Editing a minibinder against an Acinetobacter DUF4376 domain-containing protein

Target, a DUF4376 domain-containing protein from Acinetobacter: MIVIIYENEDKSLSVMTTVEALTVHSDVSQYISNQRYVLIESSEISDIDACVFDDDLNIIVDADRAAILKRQQLSSLTRRQFKLALLENGLLSTVEQIIESIEDPTVKARIQIEYSESERFERTNDSVKYMLGVLNLTSDKVDEMWRYAMTL

Starting binder, 74 residues: SEELEKRAYAAAKEVALELSKDSTSDSPLTLTVGVLVADENGVLRRFRLRFVLKRIYHQGKYSWEVVDSEIEEL

Structure prediction before any mutation:
Amino acid sequence: MIVIIYENEDKSLSVMTTVEALTVHSDVSQYISNQRYVLIESSEISDIDACVFDDDLNIIVDADRAAILKRQQLSSLTRRQFKLALLENGLLSTVEQIIESIEDPTVKARIQIEYSESERFERTNDSVKYMLGVLNLTSDKVDEMWRYAMTL
Amino acid sequence: SEELEKRAYAAAKEVALELSKDSTSDSPLTLTVGVLVADENGVLRRFRLRFVLKRIYHQGKYSWEVVDSEIEEL
Repeated sequence: MIVIIYENEDKSLSVMTTVEALTVHSDVSQYISNQRYVLIESSEISDIDACVFDDDLNIIVDADRAAILKRQQLSSLTRRQFKLALLENGLLSTVEQIIESIEDPTVKARIQIEYSESERFERTNDSVKYMLGVLNLTSDKVDEMWRYAMTL
Repeated sequence: SEELEKRAYAAAKEVALELSKDSTSDSPLTLTVGVLVADENGVLRRFRLRFVLKRIYHQGKYSWEVVDSEIEEL
């Protein structure tokens, strides 16, 4: 079916249809406040949330939007999943040793409590970022380990 | 009106199912679809539909089912 893809003020794209049949030659500009738009087959759309228009009205993937959406799709881990992922990557003892070596006693106590007592671990949580950041892993490697852990 | 909302829902649902058909996500999908509907005077009215879809398994085949929706006239 033919759908309307139109540009919002923040440059994100939205999908609209009509009860009446559309063609690629239809003019719907007045109904979308004269925003930029295209008429395309719905089968040509994939992952519109990561896309923007270029200057020629091609639908292209915006790398920054795609990265944000990909990371937002990472669910929280249970404590079991988090620790098993560390174990299976040979990092469990390393993380525990790093936490024990923290010099600031207030920071150490907070990280120990988060590590030992959290029921769920969020990828974007500051304590989680701290624990994973000291392992000298790239963000991509951490995200890969996280996706694996979500399956456990 | 209720009749216009029913027509808007039906058109938007068709688009939402088409856009989700190839997804293999085990998590629910949230999709927003706009709709233009002509009233009895031929004036186009604009709606926004938000759907929550869940993938189901039936007779050896996966498909998507709308499990929640809301509608707003713009």

The site centered on a target strand running from Val15 to Thr18, flanked by Met1, Val3, Tyr6, Tyr31 and the stretch from Ser42 to Ile48. The binder's first strand paired with it through backbone hydrogen bonds from Gly34 and Leu36. The binder's first helix covered one side of this pairing, and its second strand supplied Leu44 and Arg46 on the other. All structures and outcomes here were computed by a prediction model, not measured in a laboratory. Each round edited the parent sequence, the best design up to that point.

1. Glu18Leu/Leu36Glu had this predicted effect: unfavorable for binding. In the helix, Leu18 still touched target Met1. In the strand, Leu36 had lain against target Met16, Thr18 and Tyr31, but Glu36 lost those contacts and the backbone pairing, ending up near target Glu20 in a different pose. A carboxylate probably suited neither the nonpolar patch nor the like-charged neighbor, although the edits were not separated.

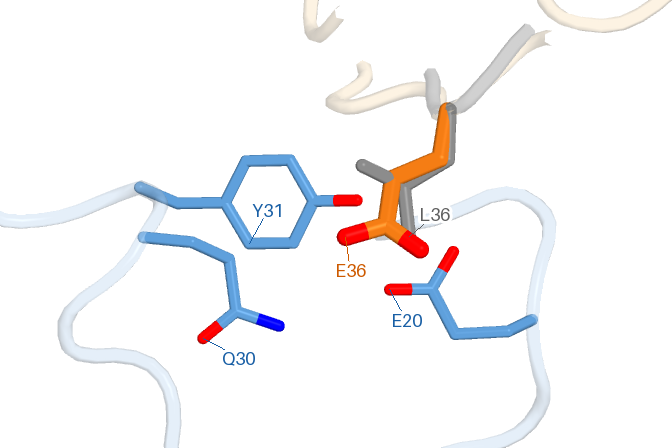
Leu36Glu near target Glu20, Gln30 and Tyr31, with the old binder laid onto the new pose, the old side chain gray, the new one orange and target residues blue. In every panel, a dashed line is a polar contact in that particular model; only those that persist from model to model count as bonds in the text.

2. The binder with Val15Lys/Val37Ile was predicted to be a far weaker hit than the parent sequence, and the model could not place it reliably. Helix residue Val15 had nestled among target Met1, Val3 and Thr17, while strand residue Val37 had met target Val19. Burying a long, charged lysine in that largely nonpolar group was the likelier problem.

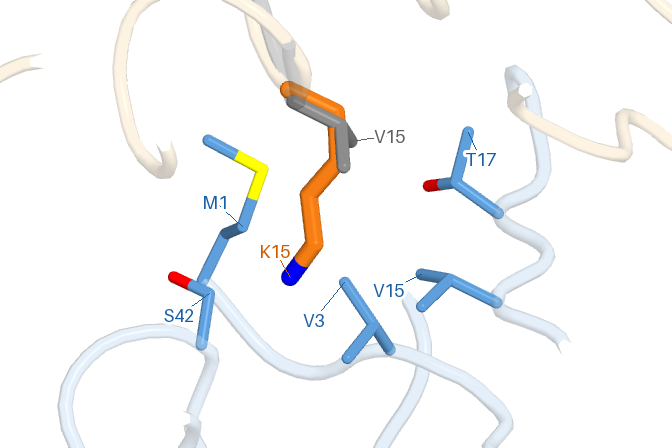
Val15Lys laid onto the earlier pose, with target Met1, Val3, Val15, Thr17 and Ser42.

3. Leu44Lys/Arg46Tyr, both in the second strand, amounted to a predicted downgrade to binding. Lys44 stayed against target Tyr31 and added a hydrogen bond to it. Tyr46 kept arginine's links to target Tyr6 and Met16 but lost its bond to the Tyr31 backbone. Binder Ser27 also reached target Gln73. These contacts did not readily explain the decline.

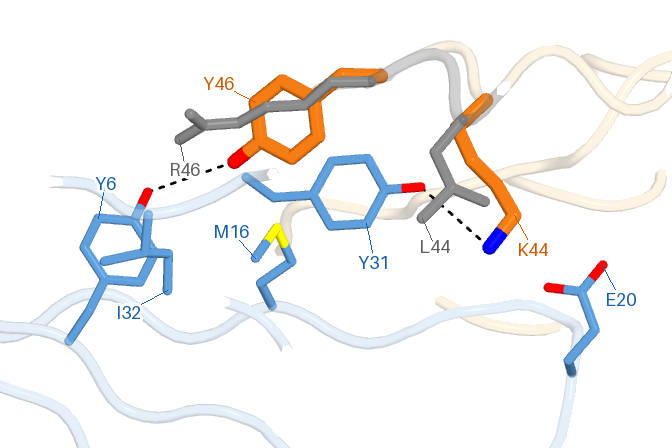
Arg46Tyr and Leu44Lys with target Tyr6, Met16, Glu20, Tyr31 and Ile32.

4. For Val15Ile/Val33Tyr, the computed effect was strongly unfavorable for binding, and no dependable complex emerged. Isoleucine added only a methylene to the helix position facing target Met1, Val3 and Thr17. Tyrosine added a whole ring at a strand position that had just grazed target Val15 and Thr17. Either could have crowded the interface.

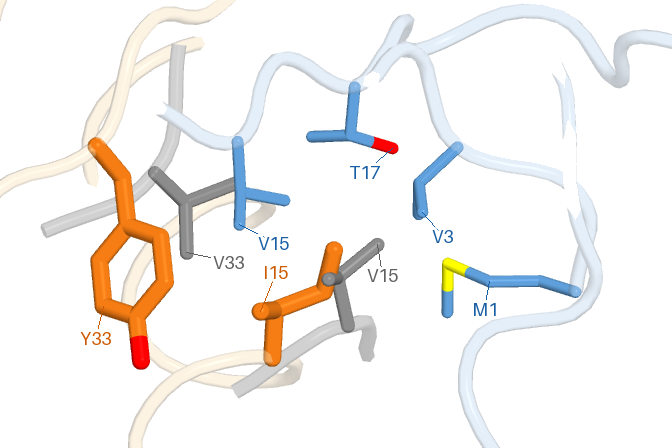
Val15Ile and Val33Tyr with target Met1, Val3, Val15 and Thr17.

5. The binder with Val35Thr/Leu36His was a weaker predicted hit than the parent sequence. Thr35 remained against target Thr17 and gained a hydrogen bond to its backbone. His36 preserved the strand pairing and the contacts with target Met16 and Tyr31 but lost Thr18, and binder Arg46 left Met16. The new bond may not have repaid the cost of moving polar groups into the interface.

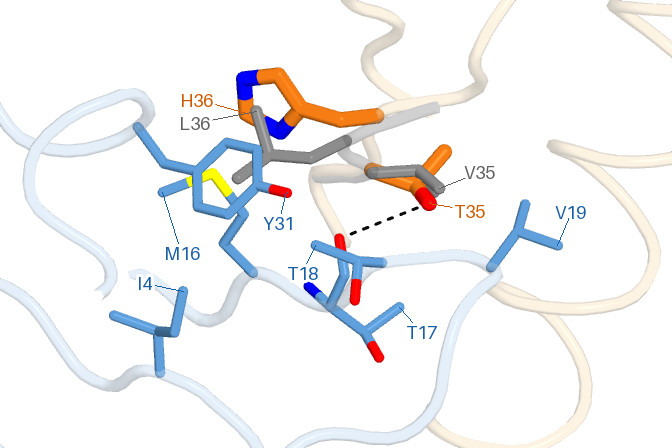
Leu36His and Val35Thr with target Ile4, Met16, Thr17, Thr18, Val19 and Tyr31.

6. Val35Trp counted as a large predicted downgrade to binding, leaving the binder's placement uncertain. Valine had rested on target Thr17 from within the paired strand. Since this edit stood alone, the loss belonged to tryptophan, whose indole was presumably too large for the space.

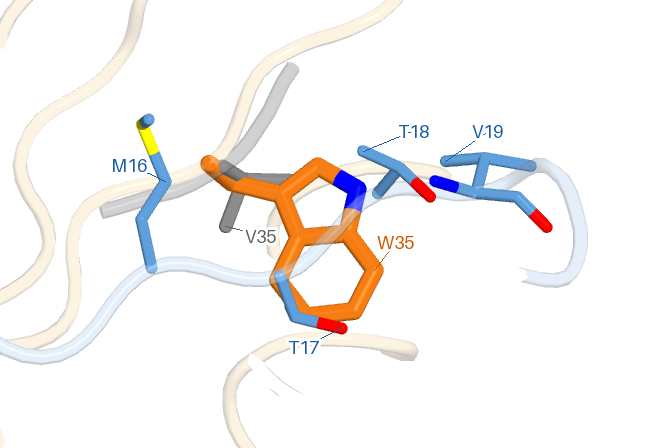
Val35Trp laid onto the earlier pose, with target Met16, Thr17, Thr18 and Val19.

7. Glu14Lys/Leu36Arg had a predicted effect that was strongly unfavorable for binding, with no trustworthy docking. One edit reversed a helix charge beside target Met1, and the other put a charge where leucine had covered target Met16 and Tyr31. Together with round 1, this suggested that position 36 disfavored charge of either sign, though both tests included a second edit.

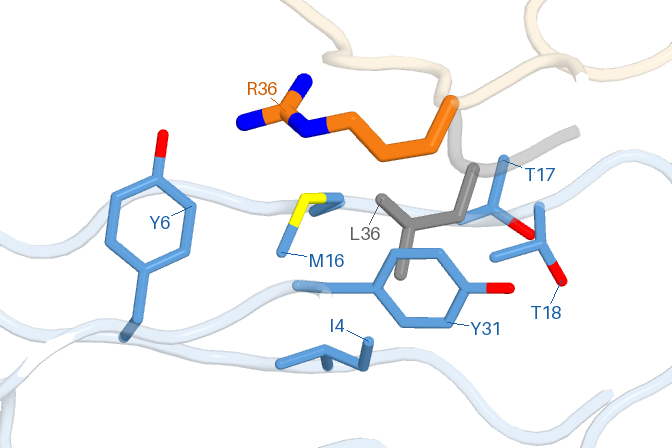
Leu36Arg with target Ile4, Tyr6, Met16, Thr17, Thr18 and Tyr31.

8. The binder with Val15Phe was modelled as a far weaker hit than the parent sequence and had no well-defined position on the target. Phenylalanine retained valine's nonpolar character, so size or shape was the probable fault. A tight space among target Met1, Val3 and Thr17 would also fit the results with lysine and isoleucine.

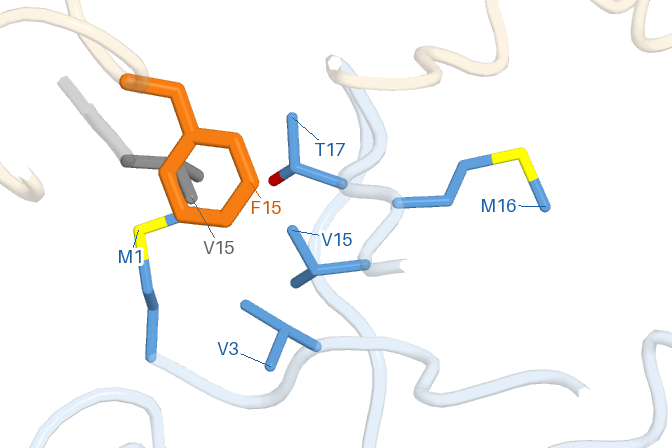
Val15Phe with target Met1, Val3, Val15, Met16 and Thr17.

9. Glu14Gln/Arg46Lys was best read as neutral for predicted binding, and the parent sequence stayed. Gln14 touched target Met1 as glutamate had. Lys46 gave up arginine's hydrogen bonds to target Tyr6 and the Tyr31 backbone and only brushed Met16. Neither those bonds nor the charge at binder position 14 appeared essential.

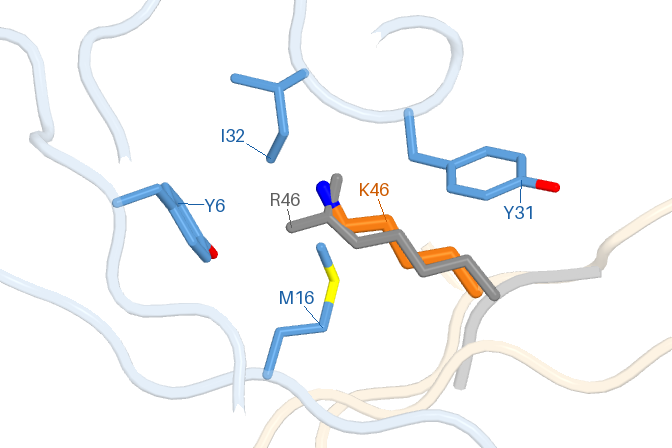
Arg46Lys with target Tyr6, Met16, Tyr31 and Ile32.

10. For Glu18Ser, the predicted effect was favorable for binding. Glutamate had leaned from the helix onto target Met1, whereas serine formed hydrogen bonds with both the side chain and the backbone of target Ser42. A short polar group seemed well matched to this polar edge of the site. The edit entered the parent sequence.

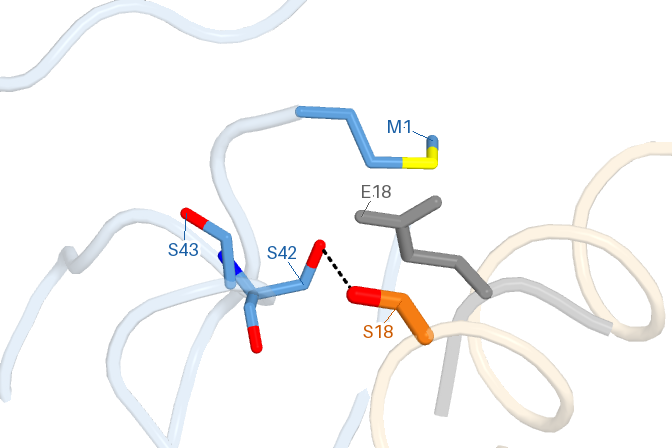
Glu18Ser with target Met1, Ser42 and Ser43.

11. The binder with Arg7Gln/Leu36Phe was predicted to be a stronger hit than the parent sequence. In the helix, Gln7 largely withdrew from target Val19, and Ala11 lost that contact too. Phe36 gave up target Thr18 but kept Met16, Tyr31 and the backbone pairing. Binder Ser18 now bonded to the target Ser43 backbone, and binder Leu44 reached target Gln30. An aromatic ring plausibly suited the methionine and tyrosine, but neither edit was isolated. Both were carried forward.

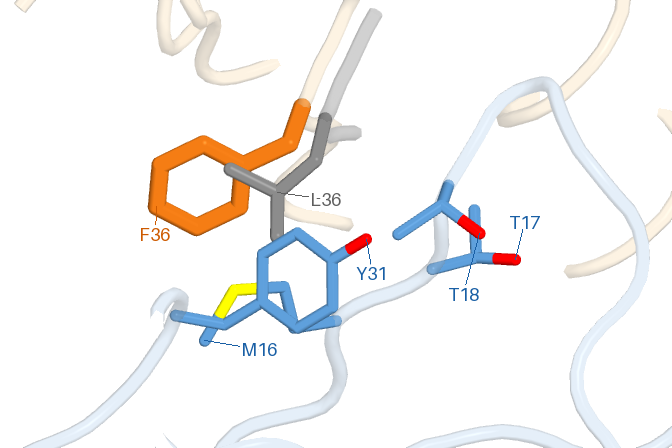
Leu36Phe with target Met16, Thr17, Thr18 and Tyr31.

12. Gly34His/Phe36Tyr came out as neutral for predicted binding and was not adopted. His34 maintained the backbone bonds to target Val15 and Thr17 and added contact with Met16. Tyr36 still met target Met16 and Tyr31 but lost the backbone bond to Val19, while binder Ser18 released target Ser43. Position 34 evidently had room for a side chain.

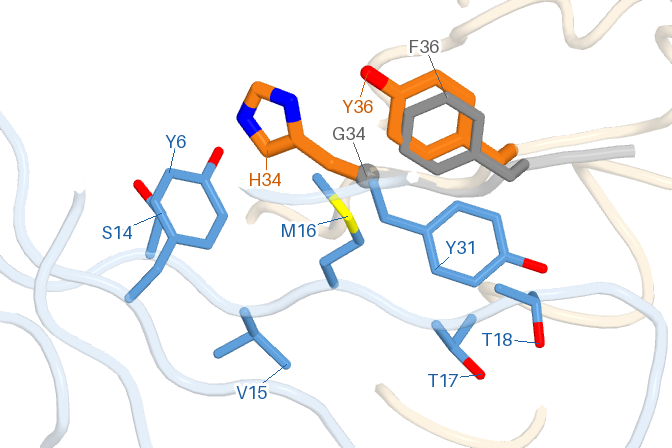
Phe36Tyr and Gly34His with target Tyr6, Ser14, Val15, Met16, Thr17, Thr18 and Tyr31.

13. Ser18Asp had this computed effect: neutral for binding. Aspartate kept a hydrogen bond to target Ser42 and lay against Ser42 and Ser43, while binder Lys21 bonded to the backbone of target Ser43 and Ile45. This supported the idea that a short hydrogen-bonding side chain served here, charged or not. The parent sequence retained serine.

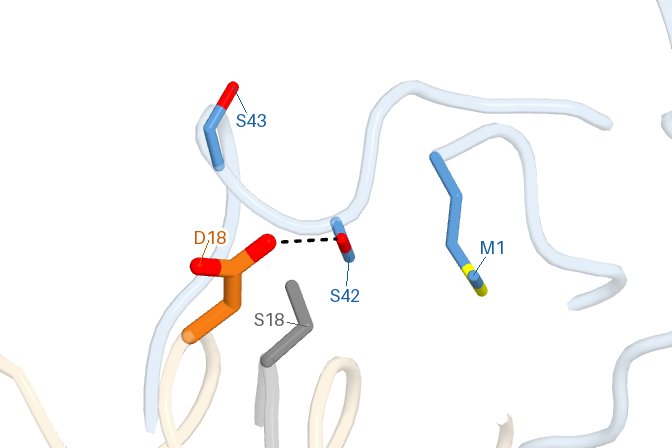
Ser18Asp with target Met1, Ser42 and Ser43.

14. The binder with Leu19Lys/Arg46Leu was a far weaker predicted hit than the parent sequence. Helix residue Leu19 had bridged target Val15 and Ile45, but lysine reached only Ile45. Leu46 traded the hydrogen bond to target Tyr6 for contact with Met16. Because round 9 had shed that bond without penalty, the charge at nonpolar position 19 was the more likely cause.

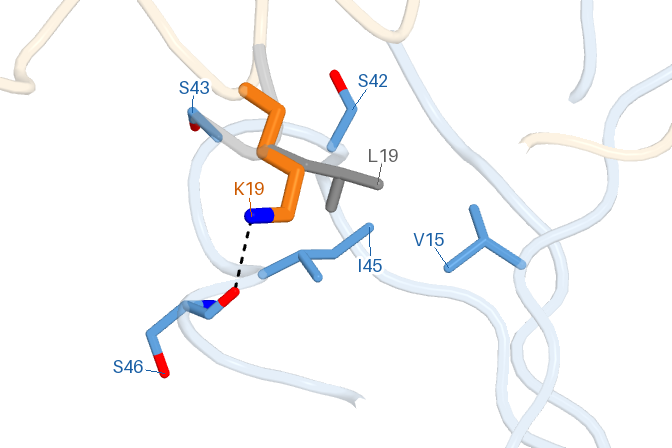
Leu19Lys with target Val15, Ser42, Ser43, Ile45 and Ser46.

15. Ser27Lys/Thr32Ala could be regarded as neutral for predicted binding, and neither edit was kept. In a binder loop, Lys27 replaced serine's hydrogen bond to the target Gln73 backbone with simple contact. In the strand, Ala32 skimmed target Val15 as threonine had. Both positions seemed peripheral.

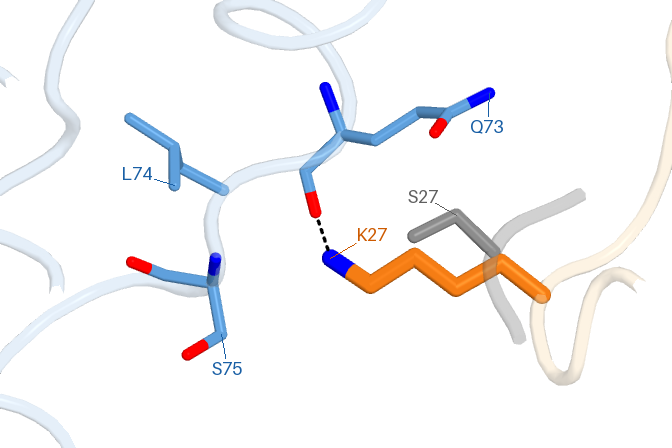
Ser27Lys with target Gln73, Leu74 and Ser75.

16. For Leu19Met/Arg46Tyr, the modelled effect was favorable for binding. Met19 retained target Val15 and Ile45 and extended to Ser42 and Ile48, and binder Ser18 settled against Ser42. Tyr46 lost the hydrogen bond to target Tyr6 and lay only loosely by Tyr6 and Met16. The longer, flexible methionine may have filled the nonpolar recess more completely, although its share was not isolated. Both edits joined the parent sequence.

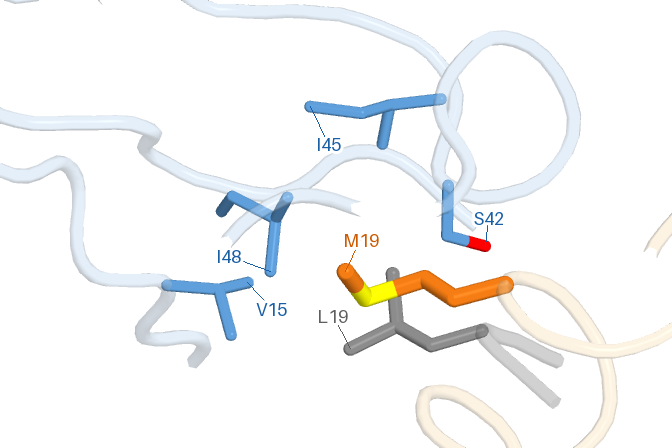
Leu19Met with target Val15, Ser42, Ile45 and Ile48.

17. The binder with Ser18Glu/Met19Glu was predicted to be a far weaker hit than the parent sequence, and no reliable arrangement was found. Glu18 replaced the serine that had bonded to target Ser42 and Ser43, but the starting design had docked with glutamate there. Suspicion therefore fell more on Glu19, which put a charge where methionine had met target Val15, Ile45 and Ile48.

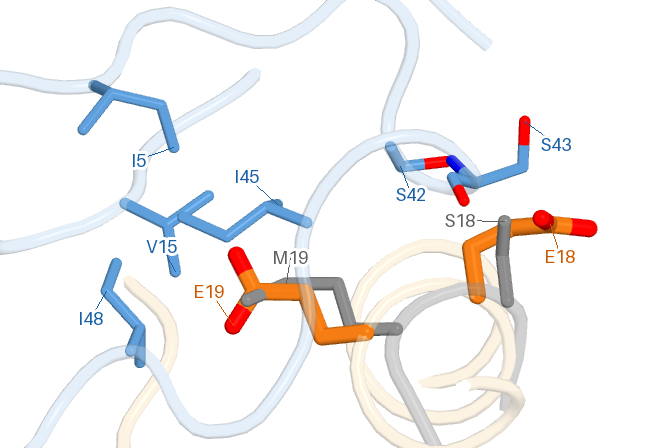
Met19Glu and Ser18Glu laid onto the earlier pose, with target Ile5, Val15, Ser42, Ser43, Ile45 and Ile48.

18. Thr32Ile/Gly34Glu amounted to a neutral change in predicted binding and was set aside. Ile32 remained at the fringe of target Val15. Glu34 kept the strand pairing, lay against target Tyr6 and Met16 and hydrogen-bonded to Tyr6, as did binder Tyr46. Losses at target Ser42, Ser43 and Gln73 may have offset these gains.

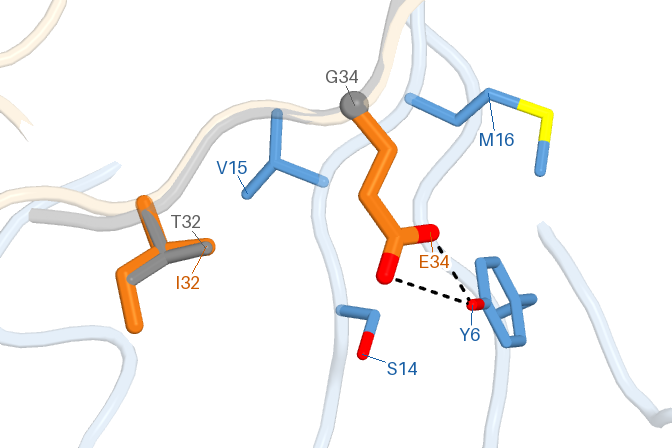
Gly34Glu and Thr32Ile with target Tyr6, Ser14, Val15 and Met16.

19. Gly34Glu/Phe36Ser had this predicted effect: neutral for binding. Glu34 again engaged target Tyr6 and Met16. Ser36 kept the backbone pairing and target Tyr31 but lost Met16. Binder Tyr46 reached that methionine and bonded to the backbone of target Gln30 and Tyr31, while binder Met19 slipped off target Ile48. A ring at position 36 was thus dispensable here, perhaps because neighbors covered Met16. The parent sequence was unchanged.

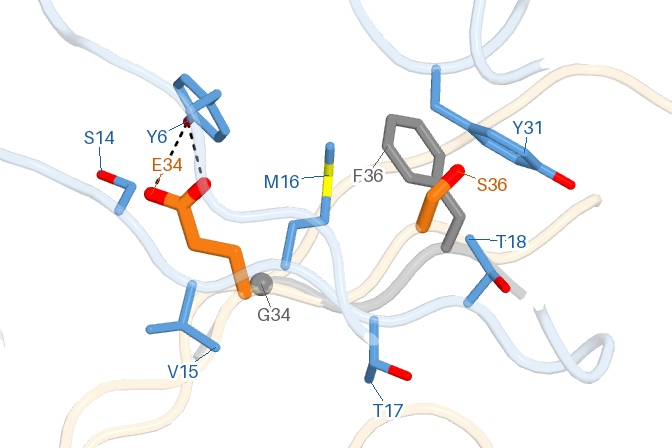
Phe36Ser and Gly34Glu with target Tyr6, Ser14, Val15, Met16, Thr17, Thr18 and Tyr31.

The best design came from round 16 and carried Arg7Gln/Glu18Ser/Leu19Met/Leu36Phe/Arg46Tyr. Its interface was modelled with confidence, and its predicted binding was far better than that of the starting binder.

Final binder: SEELEKQAYAAAKEVALSMSKDSTSDSPLTLTVGVFVADENGVLRYFRLRFVLKRIYHQGKYSWEVVDSEIEEL

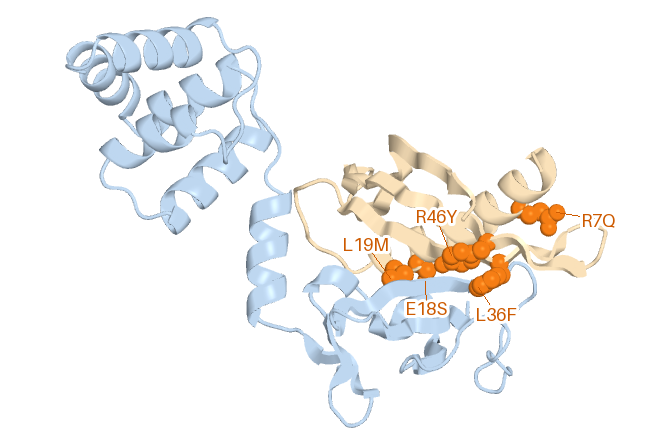
The whole final complex, with the target pale blue, the binder pale orange and the side chains that differ from the start as orange spheres.

The predictions favored a binder whose strand paired, through positions 34 and 36, with the backbone of target Val15, Thr17 and Val19. They favored valine at binder position 15, against target Met1, Val3 and Thr17, and at position 35, against Thr17. Position 19 did best with a nonpolar side chain such as methionine reaching target Val15, Ile45 and Ile48, and position 18 with a short hydrogen-bonding one, serine or aspartate, beside target Ser42. At position 36, the best design laid phenylalanine over target Met16 and Tyr31, although tyrosine and serine were tolerated alongside edits at position 34. Binder positions 27, 32, 34 and 46 appeared more permissive, and extra hydrogen bonds did not by themselves ensure a gain. The predictions argued against added bulk at binder positions 15 and 35 and, on the evidence of paired edits, against charge at positions 15, 19 and 36.